# Tuning a two-helix minibinder against a Nudix hydrolase domain-containing protein

Target sequence: MHKGATEKGRMKSTKKDSGQKTGKAGTLLQQLARSPEKLFSGSFRQQIAALCFRPAKAGSGIEILVVTSRESGRWVIPKGWPMKRKKPYEAAEIEAWQEAGVRGKVRKKPVGSYTYLKSLDDGDVVPCVVDIFQIEVDEMADDFKERGERVLAWVSPDEAARRVREIELKSLLVEFVPR

Starting binder, 68 residues: MEFSEKEKAIMAASKLLRSLYYIEKKLEKEIEEAEKNGDDGDELEILKILLAIVQILYTFTIYFMKSQ

Predicted starting complex, target first:
């Protein structure tokens, strides 16, 4: 009788979430008031992403490249960490080539950014801000560093937004206008 | 695409988190500069209080996003 008992419906409860947050907030406030610099000096990590686009096969629209993350299998746009001796837009070019074998005209000014919580191996999260650089694709290759490690797809902006999970990224993709 | 109220709140939290981080780093720099210049008055203490508030909000914003 594994569920024995009674498993009823607390499918819809509005109080659980608020109770948990309120309890943790009180304790954290006390700790921070005593020595704030010791308790929550979190790291905010920065990443660089490439919004690779090309003309759609029919009509006047575009297609956007989405790839699966090697870490989570989720749909994202190509992205990686900053590179020490590279400008951010140059890092975006390198990531697009390494992850998907695509190159093109990159603009130096980012089209926007989004933030997500990246899961760490120990169960914690770290916030990451991702700066996005558009790339108008004019070259695609079959032989590139991460070939076979990711699923790649060229999709409409609306479909790209449906596939990715980060809400801010969805908004950026549906509103994207090539520059 | 239409976003639910929950999704709008998550998006706002994401933007707030970025802003809080930026403010935190600016305050840390101002405090460091004030201490380097030998300041020890009420203005330095106010900066430290503001930093603590920003760090608390940063933490709560992360917990909000995790709970979603």
């Amino acid at each position: 009788m594994h569920k024995g008992a009674t498993e009823k419906g607390r499918m819809k409860s509005t109080k659980k979430d608020s109770g948990q947050k309120t309890g943790k907030a009180g304790t954290l406030l006390q700790q921070l008031a005593r020595s704030p610099e010791k308790l929550f000096s979190g790291s905010f990590r920065q990443q660089i992403a490439a919004l690779c686009f090309r003309p759609a096969k029919a009509g006047s629209g575009i297609e956007i490249l989405v790839v699966t993350s090697r870490e989570s299998g989720r749909w994202v746009i190509p992205k990686g960490w900053p590179m020490k001796r590279k400008k951010p837009y140059e890092a975006a070019e390198i990531e697009a080539w390494q992850e998907a074998g695509v190159r093109g005209k990159v603009r130096k000014k980012p089209v926007g950014s989004y933030t997500y919580l990246k899961s760490l191996d120990d169960g914690d999260v770290v916030p990451c801000v991702v700066d996005i650089f558009q790339i108008e694709v004019d070259e695609m290759a079959d032989d590139f560093k991460e070939r076979g490690e990711r699923v790649l797809a060229w999709v409409s902006p609306d479909e790209a937004a449906r596939r990715v999970r980060e809400i801010e990224l969805k908004s950026l993709l549906v509103e994207f206008v090539p520059r | 695409m239409e976003f639910s109220e929950k999704e709008k709140a998550i998006m706002a939290a994401s933007k707030l988190l970025r802003s809080l981080y930026y403010i935190e780093k600016k305050l840390e720099k101002e405090i460091e500069e004030a201490e380097k210049n030998g300041d020890d008055g009420d203005e330095l203490e106010i900066l430290k209080i503001l930093l603590a508030i920003v760090q608390i909000l940063y933490t709560f914003t992360i917990y909000f996003m995790k709970s979603q």

The binder's N-terminus and first helix lay against the target's helical I167, E168, K170 and S171, then ran past strand residues T115, P127 and V129 to F44 in a loop. Its second helix reached target L32, F40, L117 and V125. All structures and binding effects here were predicted by computation, with nothing measured experimentally.

Mutations refer to the binder. Each design was built on, and compared with, the best so far, called the working design.

## Along the two helices

The first design combined S14T and K25L in helix 1. S14 had rested against target E168, while K25 had no lasting contact. In the prediction, the pair disfavored complex formation and was dropped. T14 touched target T115 as well as E168, but binder M11 lost E168, and L25 found no partner. A branched side chain at 14 may have crowded its neighbors, though it was not tested alone.

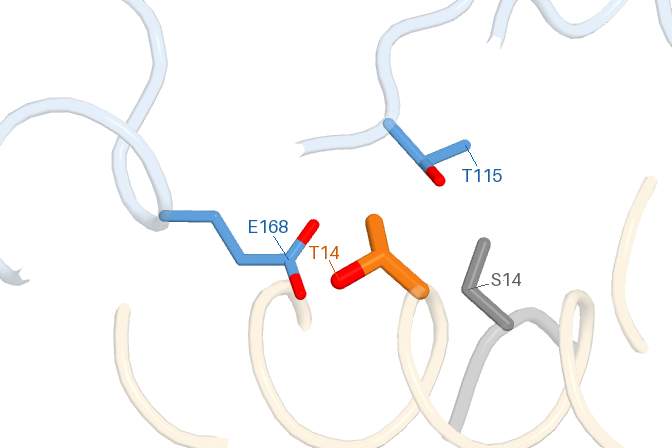
S14T beside target T115 and E168, with the old side chain gray, the new one orange and target residues blue. Here and below, any dashes link polar atoms that lie close in one sampled model; a bond that most other predictions lack is treated as absent in the text.

Next came E7L and Y63L. E7, early in helix 1, had leaned on target I167, and Y63 in helix 2 had no regular partner. Predicted binding was severely impaired, and neither mutation was kept. The variant could not be placed reliably on the target, leaving no contacts to explain the loss.

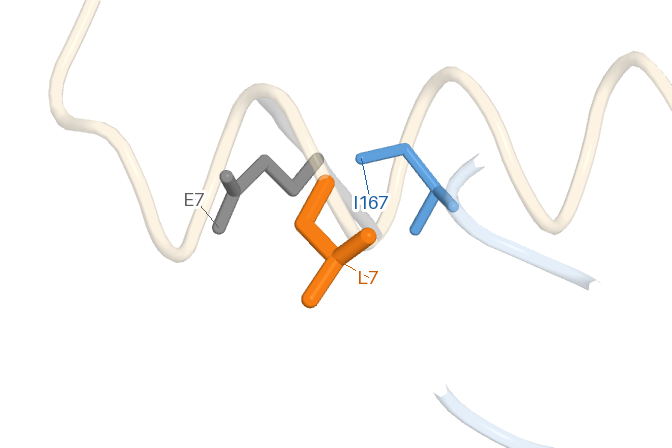
E7L near target I167, with the variant laid onto the earlier design's pose.

K25L was then paired with Q55Y in helix 2, where the glutamine had only grazed target L32 and P36. The computed verdict was improved binding, and this became the working design. Y55 settled against target P36 and F40, and the pose shifted, bringing binder L17, R18 and Y21 onto target T115, S113 and V129, respectively. An aromatic ring plausibly covered the proline and phenylalanine better than an amide did. L25 still touched nothing consistently, but a contribution from it could not be excluded.

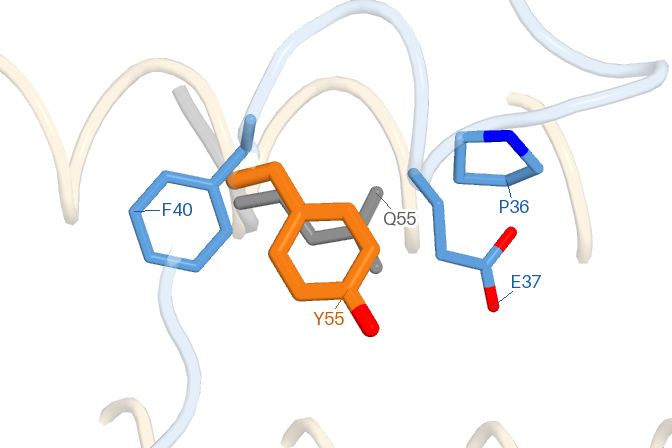
Q55Y with target P36, E37 and F40, the old binder laid onto the new pose.

## Helix 1 and the N-terminus

E7M and L17I changed the residue beside target I167 and a leucine that lay against target F44 and T115. Their predicted consequence for complex formation was a large loss, so both were discarded. M7 kept I167, and I17 kept its partners and added target P127, so the contacts explained little. Losing the charge at 7 or placing a β-branched residue in the helix could each have hurt.

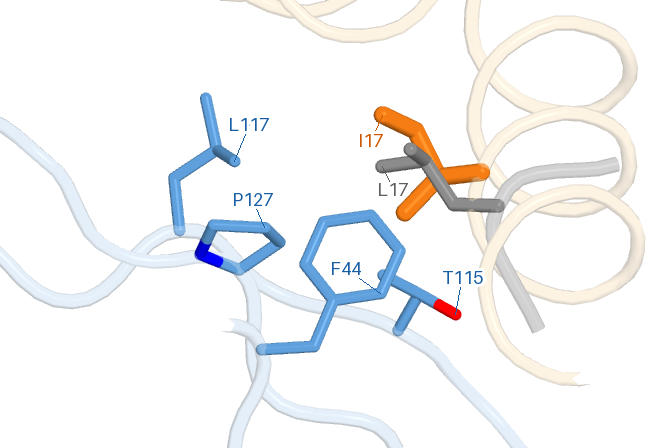
L17I among target F44, T115, L117 and P127.

E7L was also tried alone, again replacing the glutamate next to target I167. The model gave reason to expect much weaker binding, and E7 stayed. L7 hardly reached I167, and binder M1 came away from target A161, R162 and K170. The glutamate may have helped position the N-terminus through attraction to nearby positive groups such as target K170, although no salt bridge was seen.

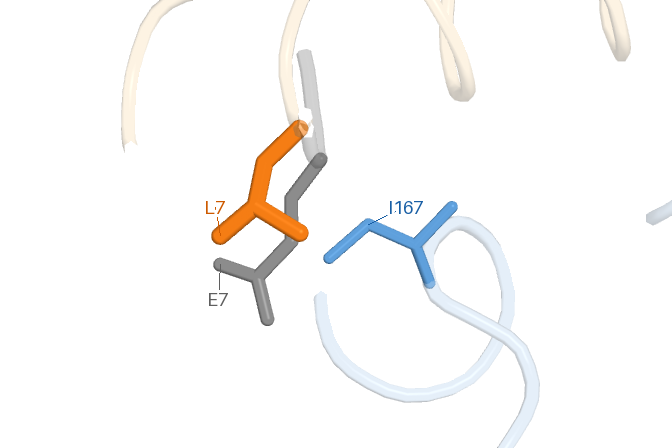
E7L next to target I167.

Another design carried F3R and R18G. F3, in the N-terminal loop, had sat on target I167, K170 and S171. R18 had touched target S113 and V129, hydrogen-bonded to T115 and formed a salt bridge with E168. The expected effect on affinity was strongly detrimental, and the pair was abandoned. No trustworthy pose emerged. Two well-connected side chains had gone at once, and glycine tends to destabilize helices, so the blame could not be divided.

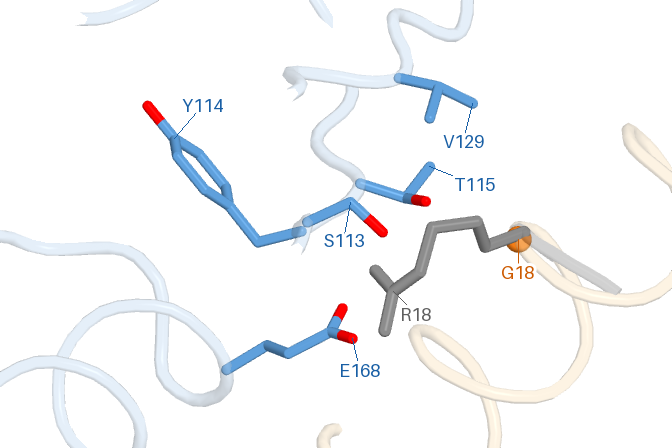
R18G with target S113, Y114, T115, V129 and E168.

## The F44 loop and the far ends of the helices

Y21I in helix 1 came with D42S in helix 2. Y21 had contacted target F44, Q46 and V129, with a hydrogen bond to Q46, while D42 had no stable contact. By the model, the pair likely favored complex formation, and both entered the working design. I21 retained only F44, but binder L25 now reached F44 too, L17 moved from F44 to target P127, and S14 hydrogen-bonded to target E168. The smaller side chain may have let the helix seat better. S42 made no contact, and its share was unknown.

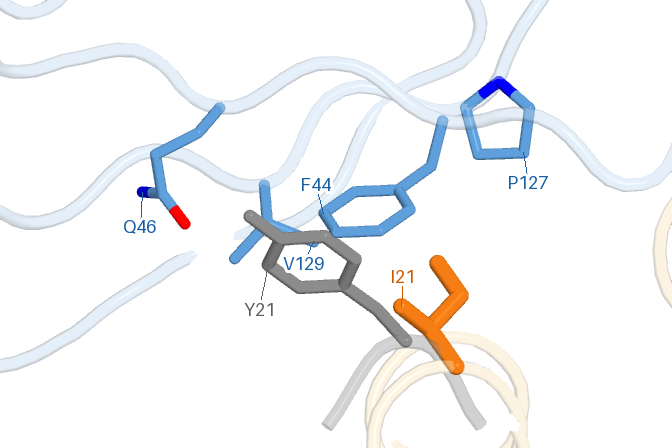
Y21I with target F44, Q46, P127 and V129.

E35N altered a residue late in helix 1 that had no persistent partner. Predicted binding was essentially preserved, and the working design kept E35. N35 likewise stayed clear of the target, which probably explains why removing the charge mattered so little.

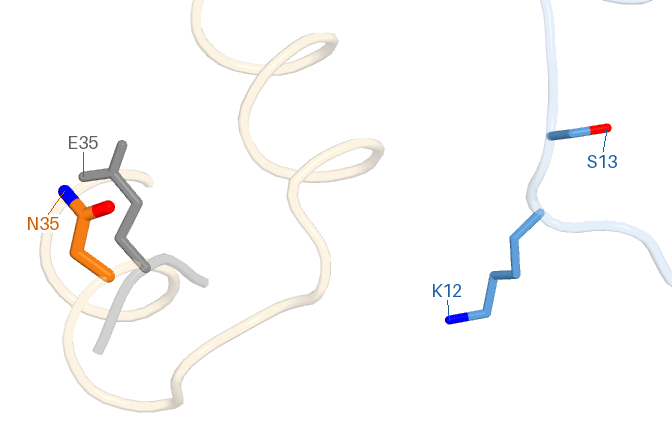
E35N, shown with target K12 and S13.

## The I167 and F40 patches

M11I replaced a helix 1 methionine that had spanned target I167, E168 and S171. The predicted verdict was improved binding, and it was carried forward. I11 touched only I167, while binder S14 stayed against target E168 without its hydrogen bond. A contact count would not have explained this gain. Perhaps a compact, less flexible hydrophobic group suited I167 better.

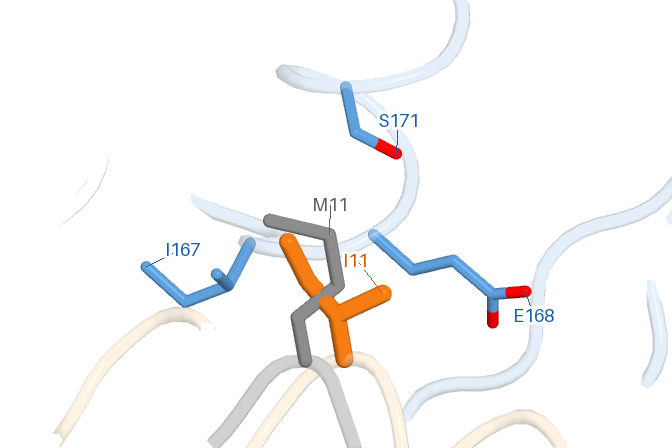
M11I beside target I167, E168 and S171.

V54A trimmed a helix 2 valine that had just brushed target F40. The modelled consequence was no real difference, so V54 remained. A54 made no regular contact, and a few helix 2 contacts slipped, including binder Y58 with target F40. The valine was apparently peripheral.

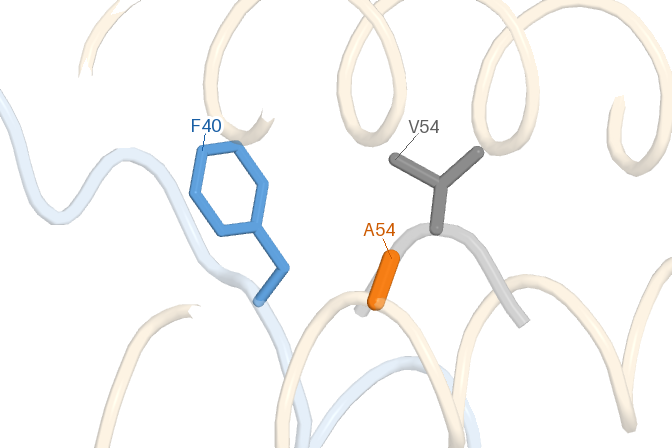
V54A near target F40.

S14Q and E24Q both lay in helix 1, where S14 had touched target E168 and E24 had touched target F40. There was reason to expect far weaker binding, and neither was adopted. Q14 hydrogen-bonded to the target backbone at T115 and E168, and Q24 to that of G42, but binder K48, L51 and Y55 lost target P36, F40 and L39, respectively. The new bonds may have come at the expense of helix 2's fit. Like S14T, this hinted at limited room at 14 without isolating it.

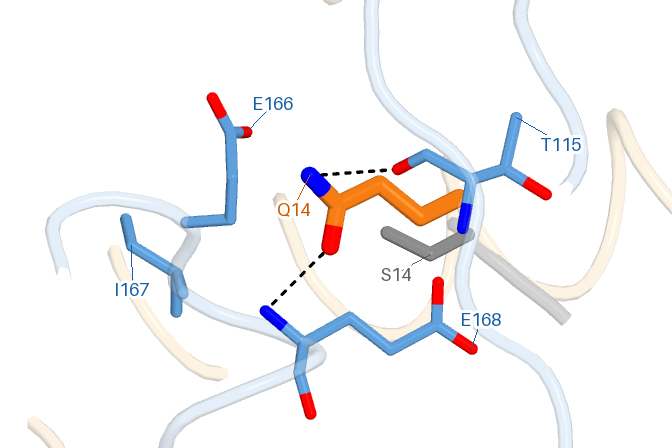
S14Q with target T115, E166, I167 and E168.

## The target's strands and flanking helices

R18S was combined with I49Y. R18 had lain across target S113, Y114 and V129 while bonding to T115 and E168, and I49 in helix 2 had only skimmed target L29 and A33. The computed effect on affinity was heavily detrimental, and R18 and I49 stayed. No dependable pose was found. Serine has neither arginine's reach nor its charge, a likely cause that also fits R18G, although each came with a second mutation.

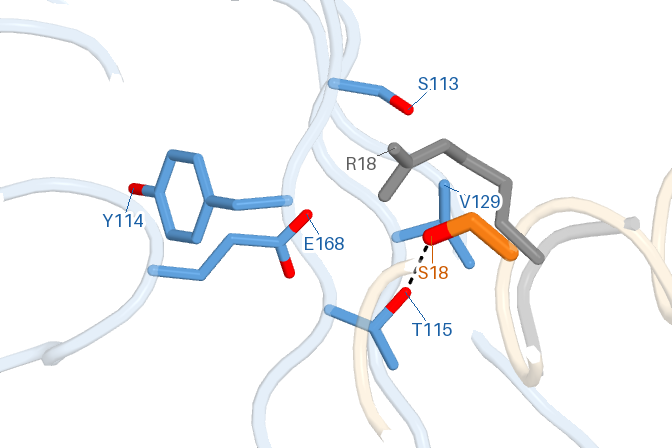
R18S with target S113, Y114, T115, V129 and E168.

L51V and I62E changed helix 2, where L51 had covered target P36 and F40, and I62 had covered target L117 and P127. The pair was predicted to disfavor complex formation and was set aside. V51 lost its contacts, E62 traded P127 for target V125, and binder Y58 lost its hydrogen bond to the backbone of target S43. Valine was probably too short, and a carboxylate poorly matched to these nonpolar strand residues.

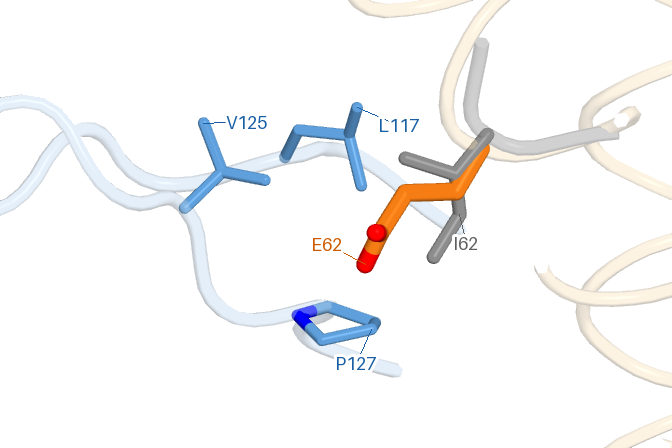
I62E against target L117, V125 and P127.

## Either end of the helix 1 footprint

F3Y and L25F enlarged two side chains. F3 had rested on target K170, S171 and V174, and L25 on target F44. Modelled binding was greatly impaired, and the working design was unchanged. Y3 hydrogen-bonded to S171 and touched I167 but left K170 and V174, while F25 lost F44. The hydroxyl may have drawn the ring out of its seat, or the bulkier residue at 25 may have fitted badly.

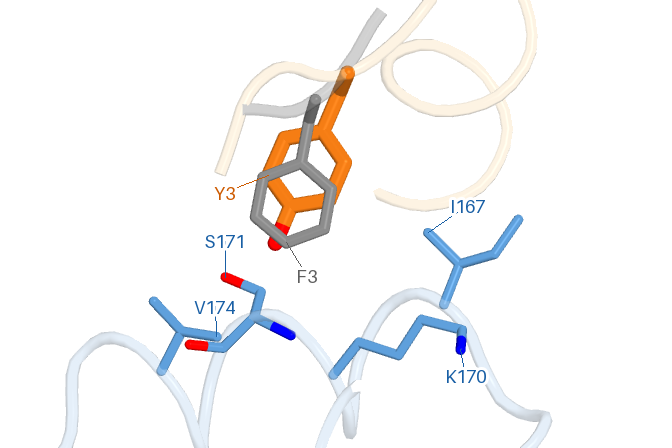
F3Y with target I167, K170, S171 and V174.

E7F came with E28K in helix 1. E7 had contacted target I167, and E28 had lightly touched target E37 and F40. The predicted verdict was reduced binding, and neither was retained. F7 touched I167 and K170, K28 found no partner, and binder E24 and L51 lost target F40. The result fitted a preference for glutamate at 7, though E28K may also have contributed.

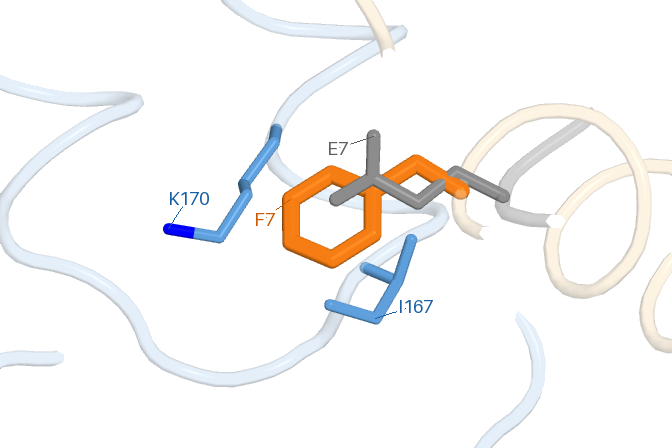
E7F beside target I167 and K170.

## What this target wants from a binder

The best design overall carried M11I, Y21I, K25L, D42S and Q55Y. It was predicted to bind far better than the start, with a confidently modelled interface.

Final sequence: MEFSEKEKAIIAASKLLRSLIYIELKLEKEIEEAEKNGDDGSELEILKILLAIVYILYTFTIYFMKSQ

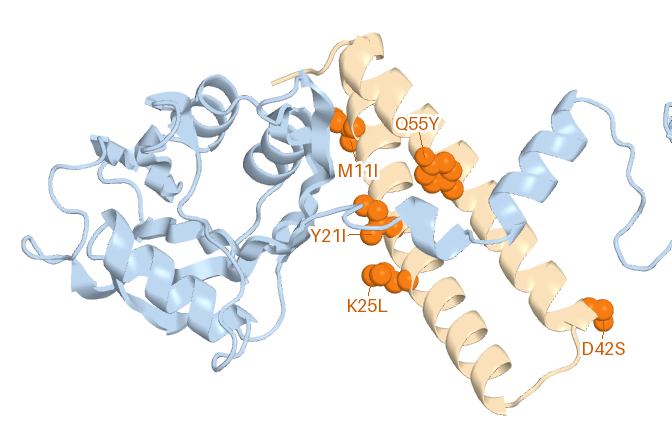
The whole final complex, with the target pale blue, the binder pale orange and side chains that differ from the start as orange spheres.

The predictions favored a mostly hydrophobic binder face around a long, positive R18, which bonded to target T115 and E168. Near the N-terminus, they favored F3 against target K170 and V174, acidic E7 and compact I11 at target I167, and a small serine at 14. Aliphatic L17, I21 and L25 covered target P127 and F44. On helix 2, L51 and aromatic Y55 and Y58 covered the target's P36 to S43 stretch, and nonpolar I62 met target L117 and P127.

The predictions argued against hydrophobic residues at 7. Less directly, since these mutations came in pairs, they argued against shortening 18 or 51, enlarging 14, putting a charge at 62, or adding polar groups at 3. Positions 35 and 54 tolerated the mutations tried, and extra hydrogen bonds were no guarantee of better predicted binding.